# Mutating a minibinder against a TNase-like protein

The target is a TNase-like domain-containing protein from Chelatococcus.

Target sequence: MERSEIPAAVSVRGVAQRGTFAAEVLRVVDGDTIEARVAVWPGHEIRTKVRIAGLDAPERAGRCREERRAAQAAHEALARLVRDGGIVLSQVQPDKYFGRVVARVFDAKDQDVGALLREAGHARAYAGGRRDSWCNGQAQHRDPPVTPMRQG

Starting binder: GEEEEDEEEEEDDEEMIEELEEQKEETAELLKKLIKLLKNASPEQREELINAIEFAIIVYIELKKALQ

This is the structural model for those sequences.
């Protein structure tokens, strides 16, 4: 049996997810991170920060006013998307740096919160390799002509 | 010298570390409870308990990283 050699802990994508978890939003930390109380089993909860997977969001400590304003807008948009308090986490993974998890987050209407943030322009999809600045995205690629006069 | 600002920063760092350690201990206790439940789980409950244990392990691992 060819499939019997797959470790039991490995989930075959597209057949079954390795669990989904209902959770209650405790607060929105910034435009891509929430703190949630996750119901892992009846009568048992765990509190953790959750970073929404696959997003490049502007930073609240960004270098420019444009990025800082965008970060505030993203924070407010995420807060609105999860204001009902109930969410569902799936595809939970460790975060590379700190004590939080990375997950897909779905709102009370079963909508992908990360996708909604991207569609609204509050975050960008992040797959590595092509990240634009939030401060001068397209302006940094092209400056106006040095001498706008065409006297030559 | 002056104890106010240095003590406040040290207390803030200490308070953060204590909170992370408390969360780690709570997560460890939760893991123990879930594993005990798994021993008595029906076949229908077993898969979901394993999912819960896996989630708690991820959280525990992240807390350990944060405390390094």
């Amino acid at each position: 049996m060819e499939r019997s050699e797959i470790p039991a802990a490995v989930s075959v994508r597209g057949v079954a997810q390795r669990g989904t978890f209902a959770a209650e939003v405790l607060r929105v930390v910034d435009g891509d991170t929430i703190e949630a109380r996750v119901a892992v089993w009846p009568g048992h909860e765990i509190r953790t920060k959750v970073r929404i997977a696959g997003l490049d969001a502007p930073e609240r400590a960004g270098r420019c006013r444009e990025e800082r304003r965008a970060a505030q807008a993203a924070h407010e948009a995420l807060a609105r998307l999860v204001r009902d308090g109930g969410i569902v986490l799936s595809q939970v993974q460790p975060d590379k740096y700190f004590g939080r998890v990375v997950a897909r987050v779905f709102d009370a209407k079963d909508q992908d919160v990360g996708a909604l943030l991207r569609e609204a322009g509050h975050a960008r999809a992040y797959a590595g390799g092509r990240r634009d600045s939030w401060c001068n995205g397209q302006a940094q690629h092209r400056d106006p002509p040095v001498t706008p006069m065409r006297q030559g | 010298g002056e104890e106010e600002e240095d003590e406040e920063e040290e207390e803030d760092d200490e308070e953060m570390i204590e909170e992370l350690e408390e969360q780690k201990e709570e997560t460890a206790e939760l893991l123990k409870k879930l594993i005990k439940l798994l021993k008595n789980a029906s076949p229908e409950q077993r898969e979901e308990l394993i999912n819960a244990i896996e989630f708690a392990i991820i959280v525990y691992i992240e807390l350990k990283k944060a405390l390094q």

Nothing here was measured: the structures are predicted, and each outcome reflects how a model rates the interface.

## Variant 1

Q: What do Leu37Asn and Ile58Met do to the starting binder?

A: Predicted binding is far weaker, so both are dropped. In binder helix 2, Leu37 grazes target Trp41 and His44, while polar Asn37 grazes only Trp41. In helix 3, Met58 keeps isoleucine's contacts with target Val92, Gln93 and Pro94 and adds Val101. These modest changes do not explain so large a loss.

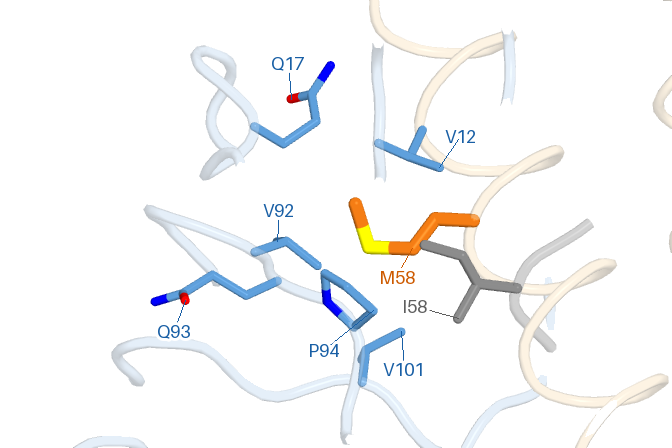
Ile58Met near target Val92, Gln93, Pro94 and Val101, with the old side chain gray, the new one orange and target residues blue. In every panel, a dashed line is a polar contact in that particular model; the text counts only contacts that most of the models share.

## Variant 2

Q: How does the binder fare with Phe55Ala and Glu62Ile?

A: It is predicted to bind far worse, and the starting design stays. Binder Phe55 lies against a hydrophobic patch including target Phe21, Val38, Val40 and Val92, while binder Glu62 hydrogen-bonds to the backbone of target Asp95. The variant cannot be placed reliably, but alanine probably leaves the patch uncovered, and isoleucine's side chain cannot hydrogen-bond.

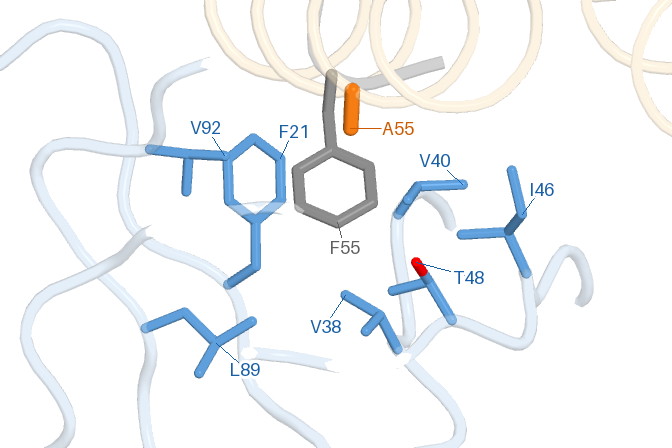
Phe55Ala, laid onto the earlier design's pose, near target Phe21, Val38, Val40 and Val92.

## Variant 3

Q: What follows from Leu37Val, Leu49Ala and Glu54Arg?

A: Predicted binding is weaker, and none is kept. Binder Val37 and Ala49 both meet target Trp41, and position 54, previously free, now brushes target Gly19. The binder also shifts, perhaps to bring its shorter side chains against the tryptophan.

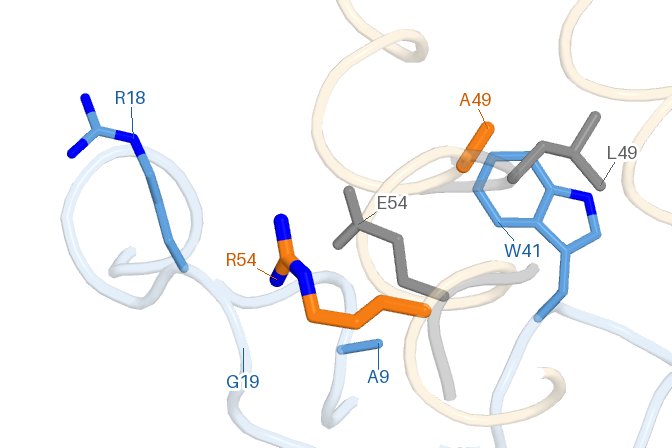
Glu54Arg and Leu49Ala with target Arg18, Gly19 and Trp41.

## Variant 4

Q: What happens with Ala52Pro and Phe55Leu?

A: This pair is predicted to bind much worse and is discarded. Binder Pro52 keeps alanine's contact with target Val40 and adds Trp41, while binder Leu55 loses target Val38, Ile46 and Leu89. Proline lacks the backbone hydrogen that a helix needs and may distort helix 3, though its effect is not isolated.

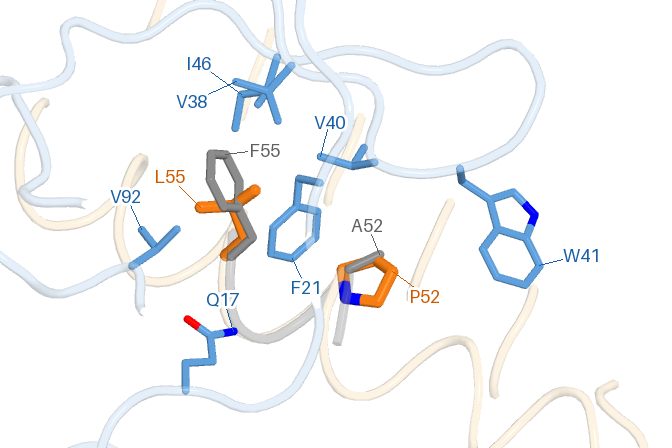
Phe55Leu and Ala52Pro with target Phe21, Val40, Trp41 and Val92.

## Variant 5

Q: What about Gly1Ser with Leu30Val?

A: Predicted binding is stronger, and this becomes the running best. Binder position 1 has no lasting contact either way. Binder Val30 keeps target Ile46 but gives up His44, and binder Gln23 gains a hydrogen bond to target Glu35. The shorter valine may let helix 2 settle more favorably, but the serine could also contribute.

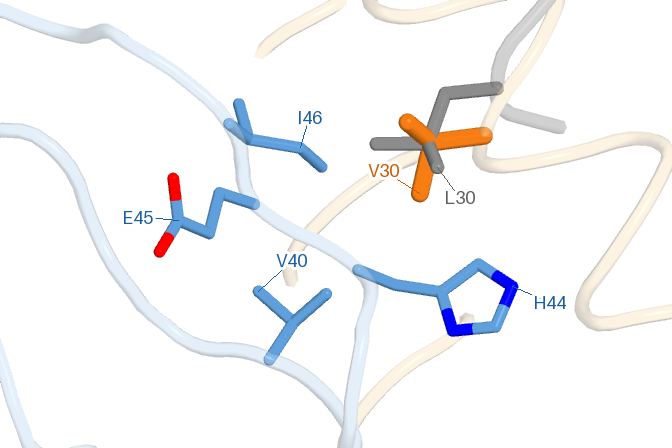
Leu30Val beside target Val40, His44 and Ile46.

## Variant 6

Q: How do Gln45Arg, Glu48Asp and Lys65Arg affect the running best?

A: Predicted binding hardly changes, and they are not kept. Binder positions 45 and 48 still lie against target Trp41, which seems to accept varied polar neighbors. Binder position 65 trades target Phe98 for light contact with Asp95 and Lys96.

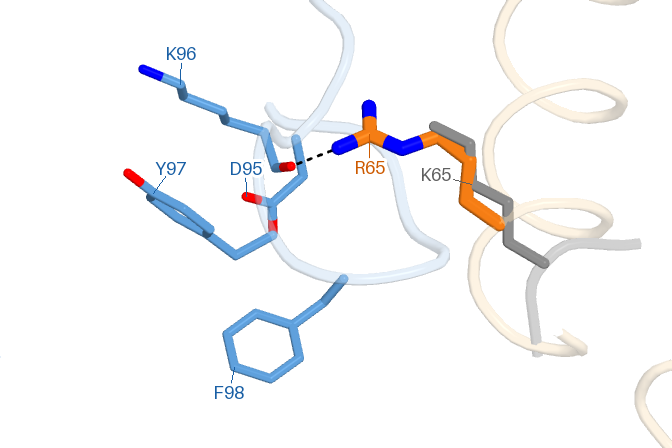
Lys65Arg near target Asp95, Lys96 and Phe98.

## Variant 7

Q: What comes of Gln23Leu and Phe55Met?

A: The variant is predicted to bind about as well, so the running best stands. Binder Leu23 stays against target Arg47 but loses the hydrogen bond to Glu35. Binder Met55 gives up target Ile46 yet covers Phe21, Val38, Val40 and Val92, suggesting that this patch does not require an aromatic ring.

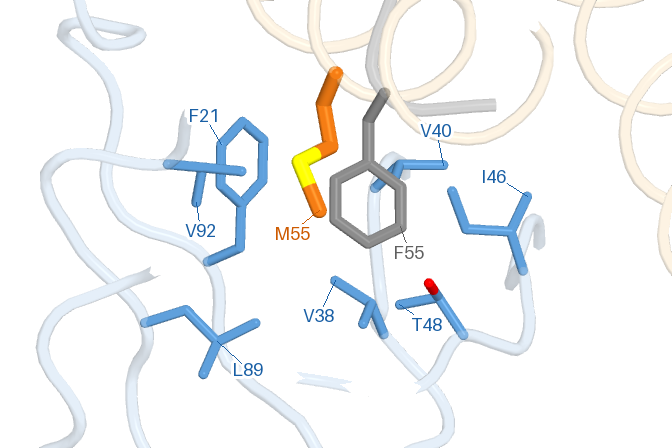
Phe55Met among target Phe21, Val38, Val40 and Val92.

## Variant 8

Q: What is the effect of Leu49Arg with Ile58Met?

A: Predicted binding is much weaker, and neither is retained. Binder Arg49 still meets target Trp41, but puts a charge where leucine offered a nonpolar surface. Binder position 58 extends from target Pro94 to Val92, Gln93 and Val101 as well. Methionine here also appears in variant 1, making it a suspect despite its wider reach, though neither variant isolates it.

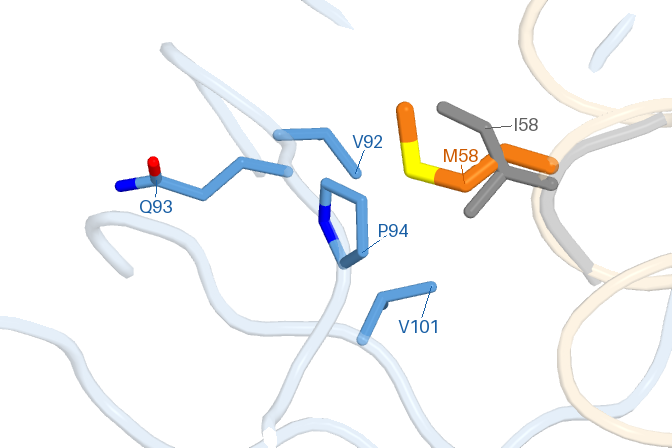
Ile58Met with target Val92, Gln93, Pro94 and Val101.

## Variant 9

Q: How does the design respond to Asp6Glu, Lys32Arg and Glu62Gln?

A: It is predicted to bind better, and all three join the running best. Binder position 6 stays free, while Arg32 gains contact with target Met1. Binder Gln62 keeps target Pro94 and the backbone-to-backbone hydrogen bond with Gly99. It also regains what glutamate had in the starting design: contact with target Arg100 and a hydrogen bond to the Asp95 backbone. A neutral amide may sit more comfortably beside that acidic residue, although the credit cannot be divided.

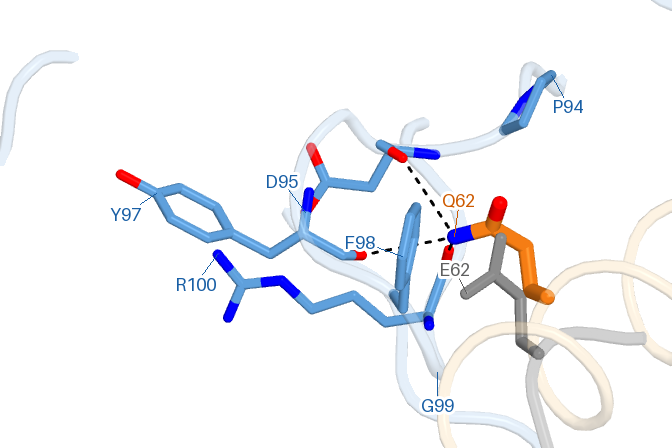
Glu62Gln beside target Pro94, Asp95, Gly99 and Arg100.

## Variant 10

Q: What do Gln23Leu, Asn51Trp and Phe55Leu do together?

A: Predicted binding stays level, and the running best is unchanged. Binder positions 23 and 51 lose hydrogen bonds to target Arg47 and Gln17, respectively, while the tryptophan lies along target Arg18 and Gly19. Binder Leu55 holds target Phe21, Val40 and Val92 but loses Val38 and Leu89. Leucine's acceptance here points toward proline as the main problem in variant 4.

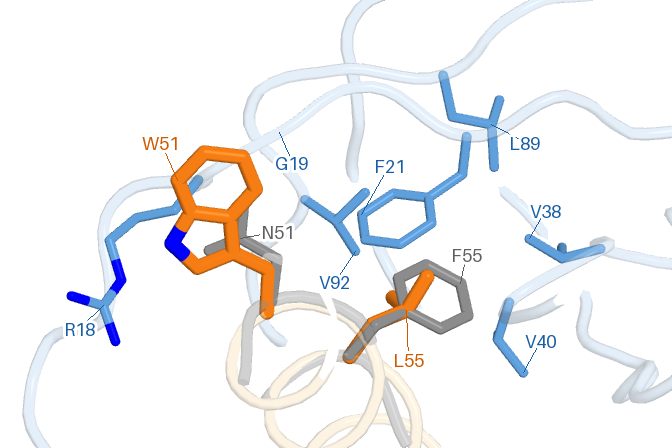
Phe55Leu and Asn51Trp with target Arg18, Gly19, Phe21, Val40 and Val92.

## Variant 11

Q: What results from Glu26Leu, Glu47Arg and Lys64Tyr?

A: Predicted binding is similar, so none carries forward. Binder position 26 loses its salt bridge to target Arg47. The binder's own new Arg47 just reaches target Gln17, and binder position 64 remains free. The salt bridge appears dispensable in this combination.

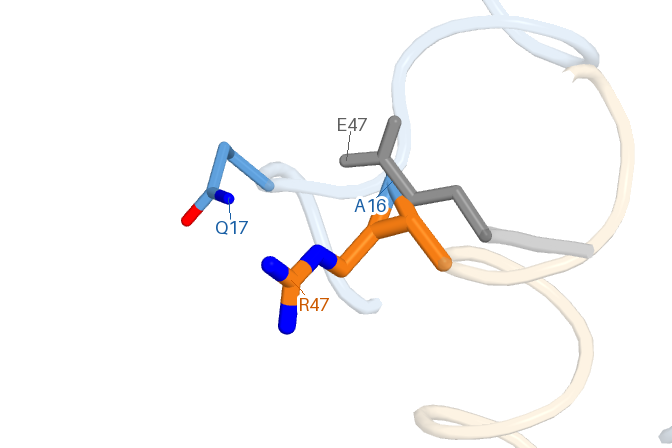
Binder Glu47Arg near target Ala16 and Gln17.

## Variant 12

Q: How do Asp12Leu and Glu48Ala fare?

A: They make little difference to predicted binding and are left out. Binder loop position 12 has no lasting contact before or after. Binder Ala48 only skims target Trp41, where glutamate rested against it, so that contact probably contributes little.

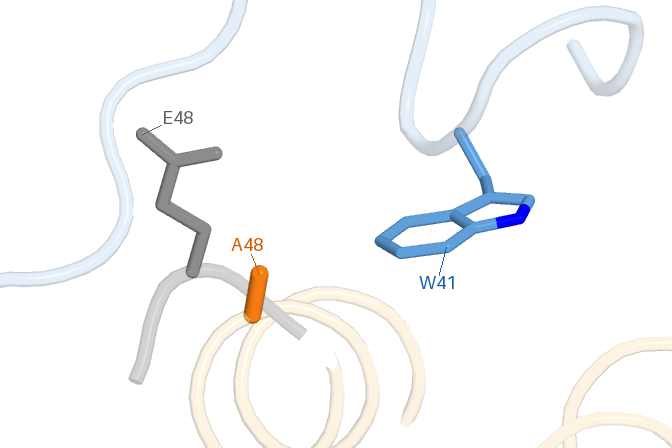
Glu48Ala beside target Trp41.

## Variant 13

Q: What happens with Val30Tyr, Ile58Ala and Val59Thr?

A: The variant is predicted to bind far worse and is dropped. In the running best, Val30 meets target Ile46, Ile58 meets target Gln17 and Pro94, and Val59 meets target Ile46 and Thr48. No dependable placement emerges afterward. Tyrosine may crowd the interface, while alanine and threonine may offer too little nonpolar surface.

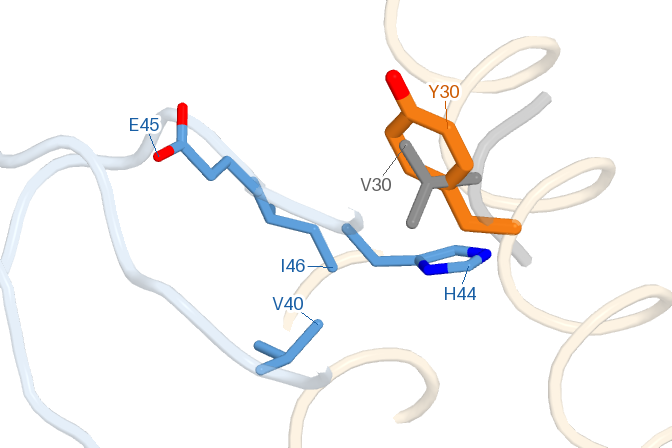
Val30Tyr with target Val40, His44 and Ile46.

## Variant 14

Q: What about Ala28Gly and Ile58Val?

A: Predicted binding is about the same, and the running best stays. Binder position 28 grazes target Met1 either way. Binder Val58 keeps target Pro94 but loses Gln17, suggesting that a smaller branched side chain suffices.

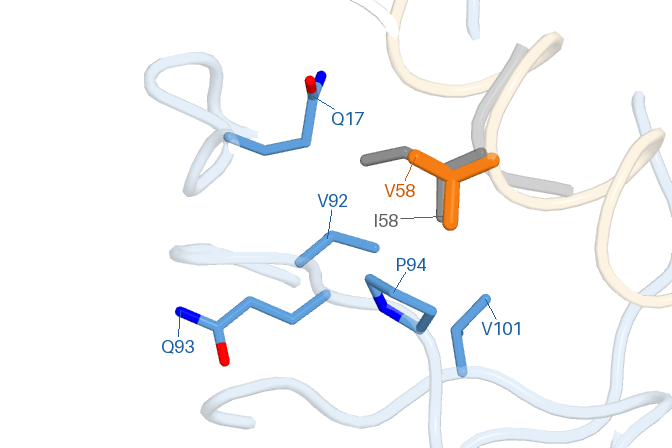
Ile58Val near target Gln17 and Pro94.

## Variant 15

Q: Where do Gln45Arg, Ala56Glu and Leu63Phe lead?

A: Predicted binding is far weaker, so all are discarded. Binder position 45 keeps target Trp41, position 56 moves from grazing target Ile46 to resting against Val40, and position 63 moves from grazing target Gly99 to meeting Phe98. The binder shifts, and its Thr27 and Val30 leave target Ile46. Since Gln45Arg is tolerated in variant 6, a plausible cause is glutamate's charge beside the hydrophobic patch, though the phenylalanine may contribute.

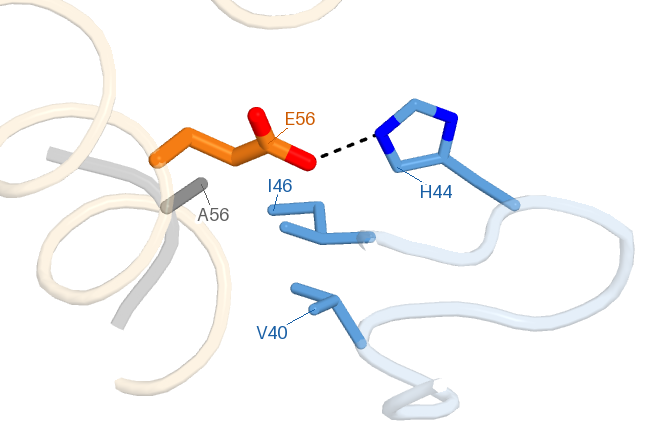
Ala56Glu near target Val40, His44 and Ile46.

## Variant 16

Q: What do Leu31Phe, Glu54His and Ile57Leu change?

A: The variant is predicted to bind about equally well and is not adopted. Binder position 31 switches from target Met1 to Ile6. Binder His54 touches target Val15 and Gln17, replacing glutamate's Val10 contact and Gln17 hydrogen bond. Binder Leu57 keeps target Val10 but loses Ile6. The target's N-terminal stretch seems to accommodate several arrangements.

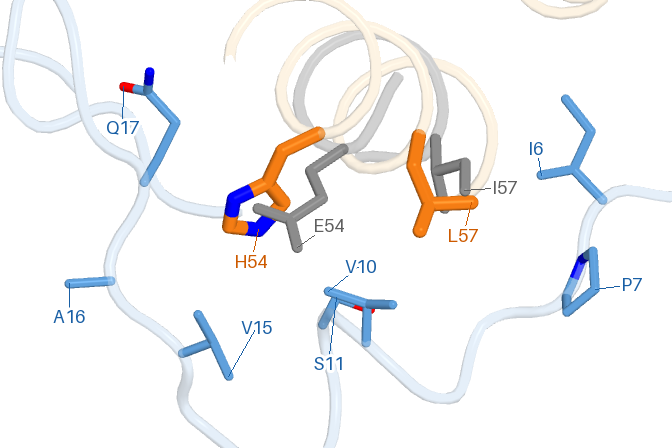
Glu54His and Ile57Leu with target Ile6, Val10, Val15 and Gln17.

## What this target wants from a binder

The overall best is variant 9, carrying Gly1Ser, Asp6Glu, Leu30Val, Lys32Arg and Glu62Gln. It is predicted to bind better than the start, with a confidently modelled interface.

Final binder: SEEEEEEEEEEDDEEMIEELEEQKEETAEVLRKLIKLLKNASPEQREELINAIEFAIIVYIQLKKALQ

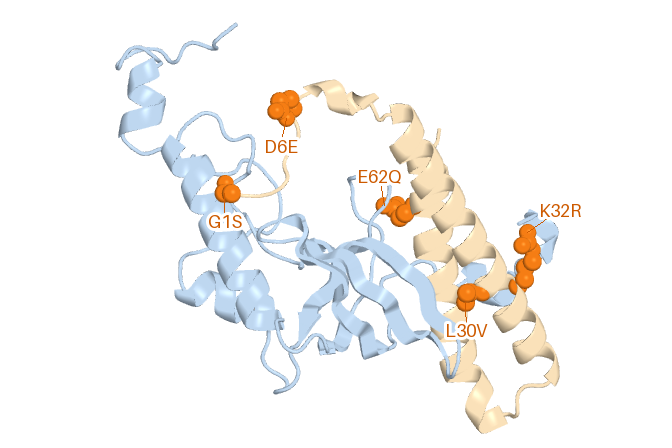
The final complex, with the target pale blue, the binder pale orange and side chains that differ from the start as orange spheres.

The predictions favor a nonpolar face on binder helices 2 and 3. At its center, position 55 suits a large hydrophobic side chain against target Phe21, Val40 and Val92: phenylalanine, with methionine or leucine tolerated. Around it, they favor compact branched residues: valine at 30 and 59 against target Ile46, and isoleucine or valine at 58 against target Pro94. Binder Leu34 and Leu49 cover target Trp41, and binder Gln62 hydrogen-bonds to the target's Asp95 and Gly99 backbones. Binder positions 23, 26, 45, 48, 54 and 65 appear more forgiving.

The predictions argue against proline at binder position 52, alanine at 55, charge at 49 or 56, tyrosine at 30 and methionine at 58. Each comes alongside other mutations, so these cautions remain inferences.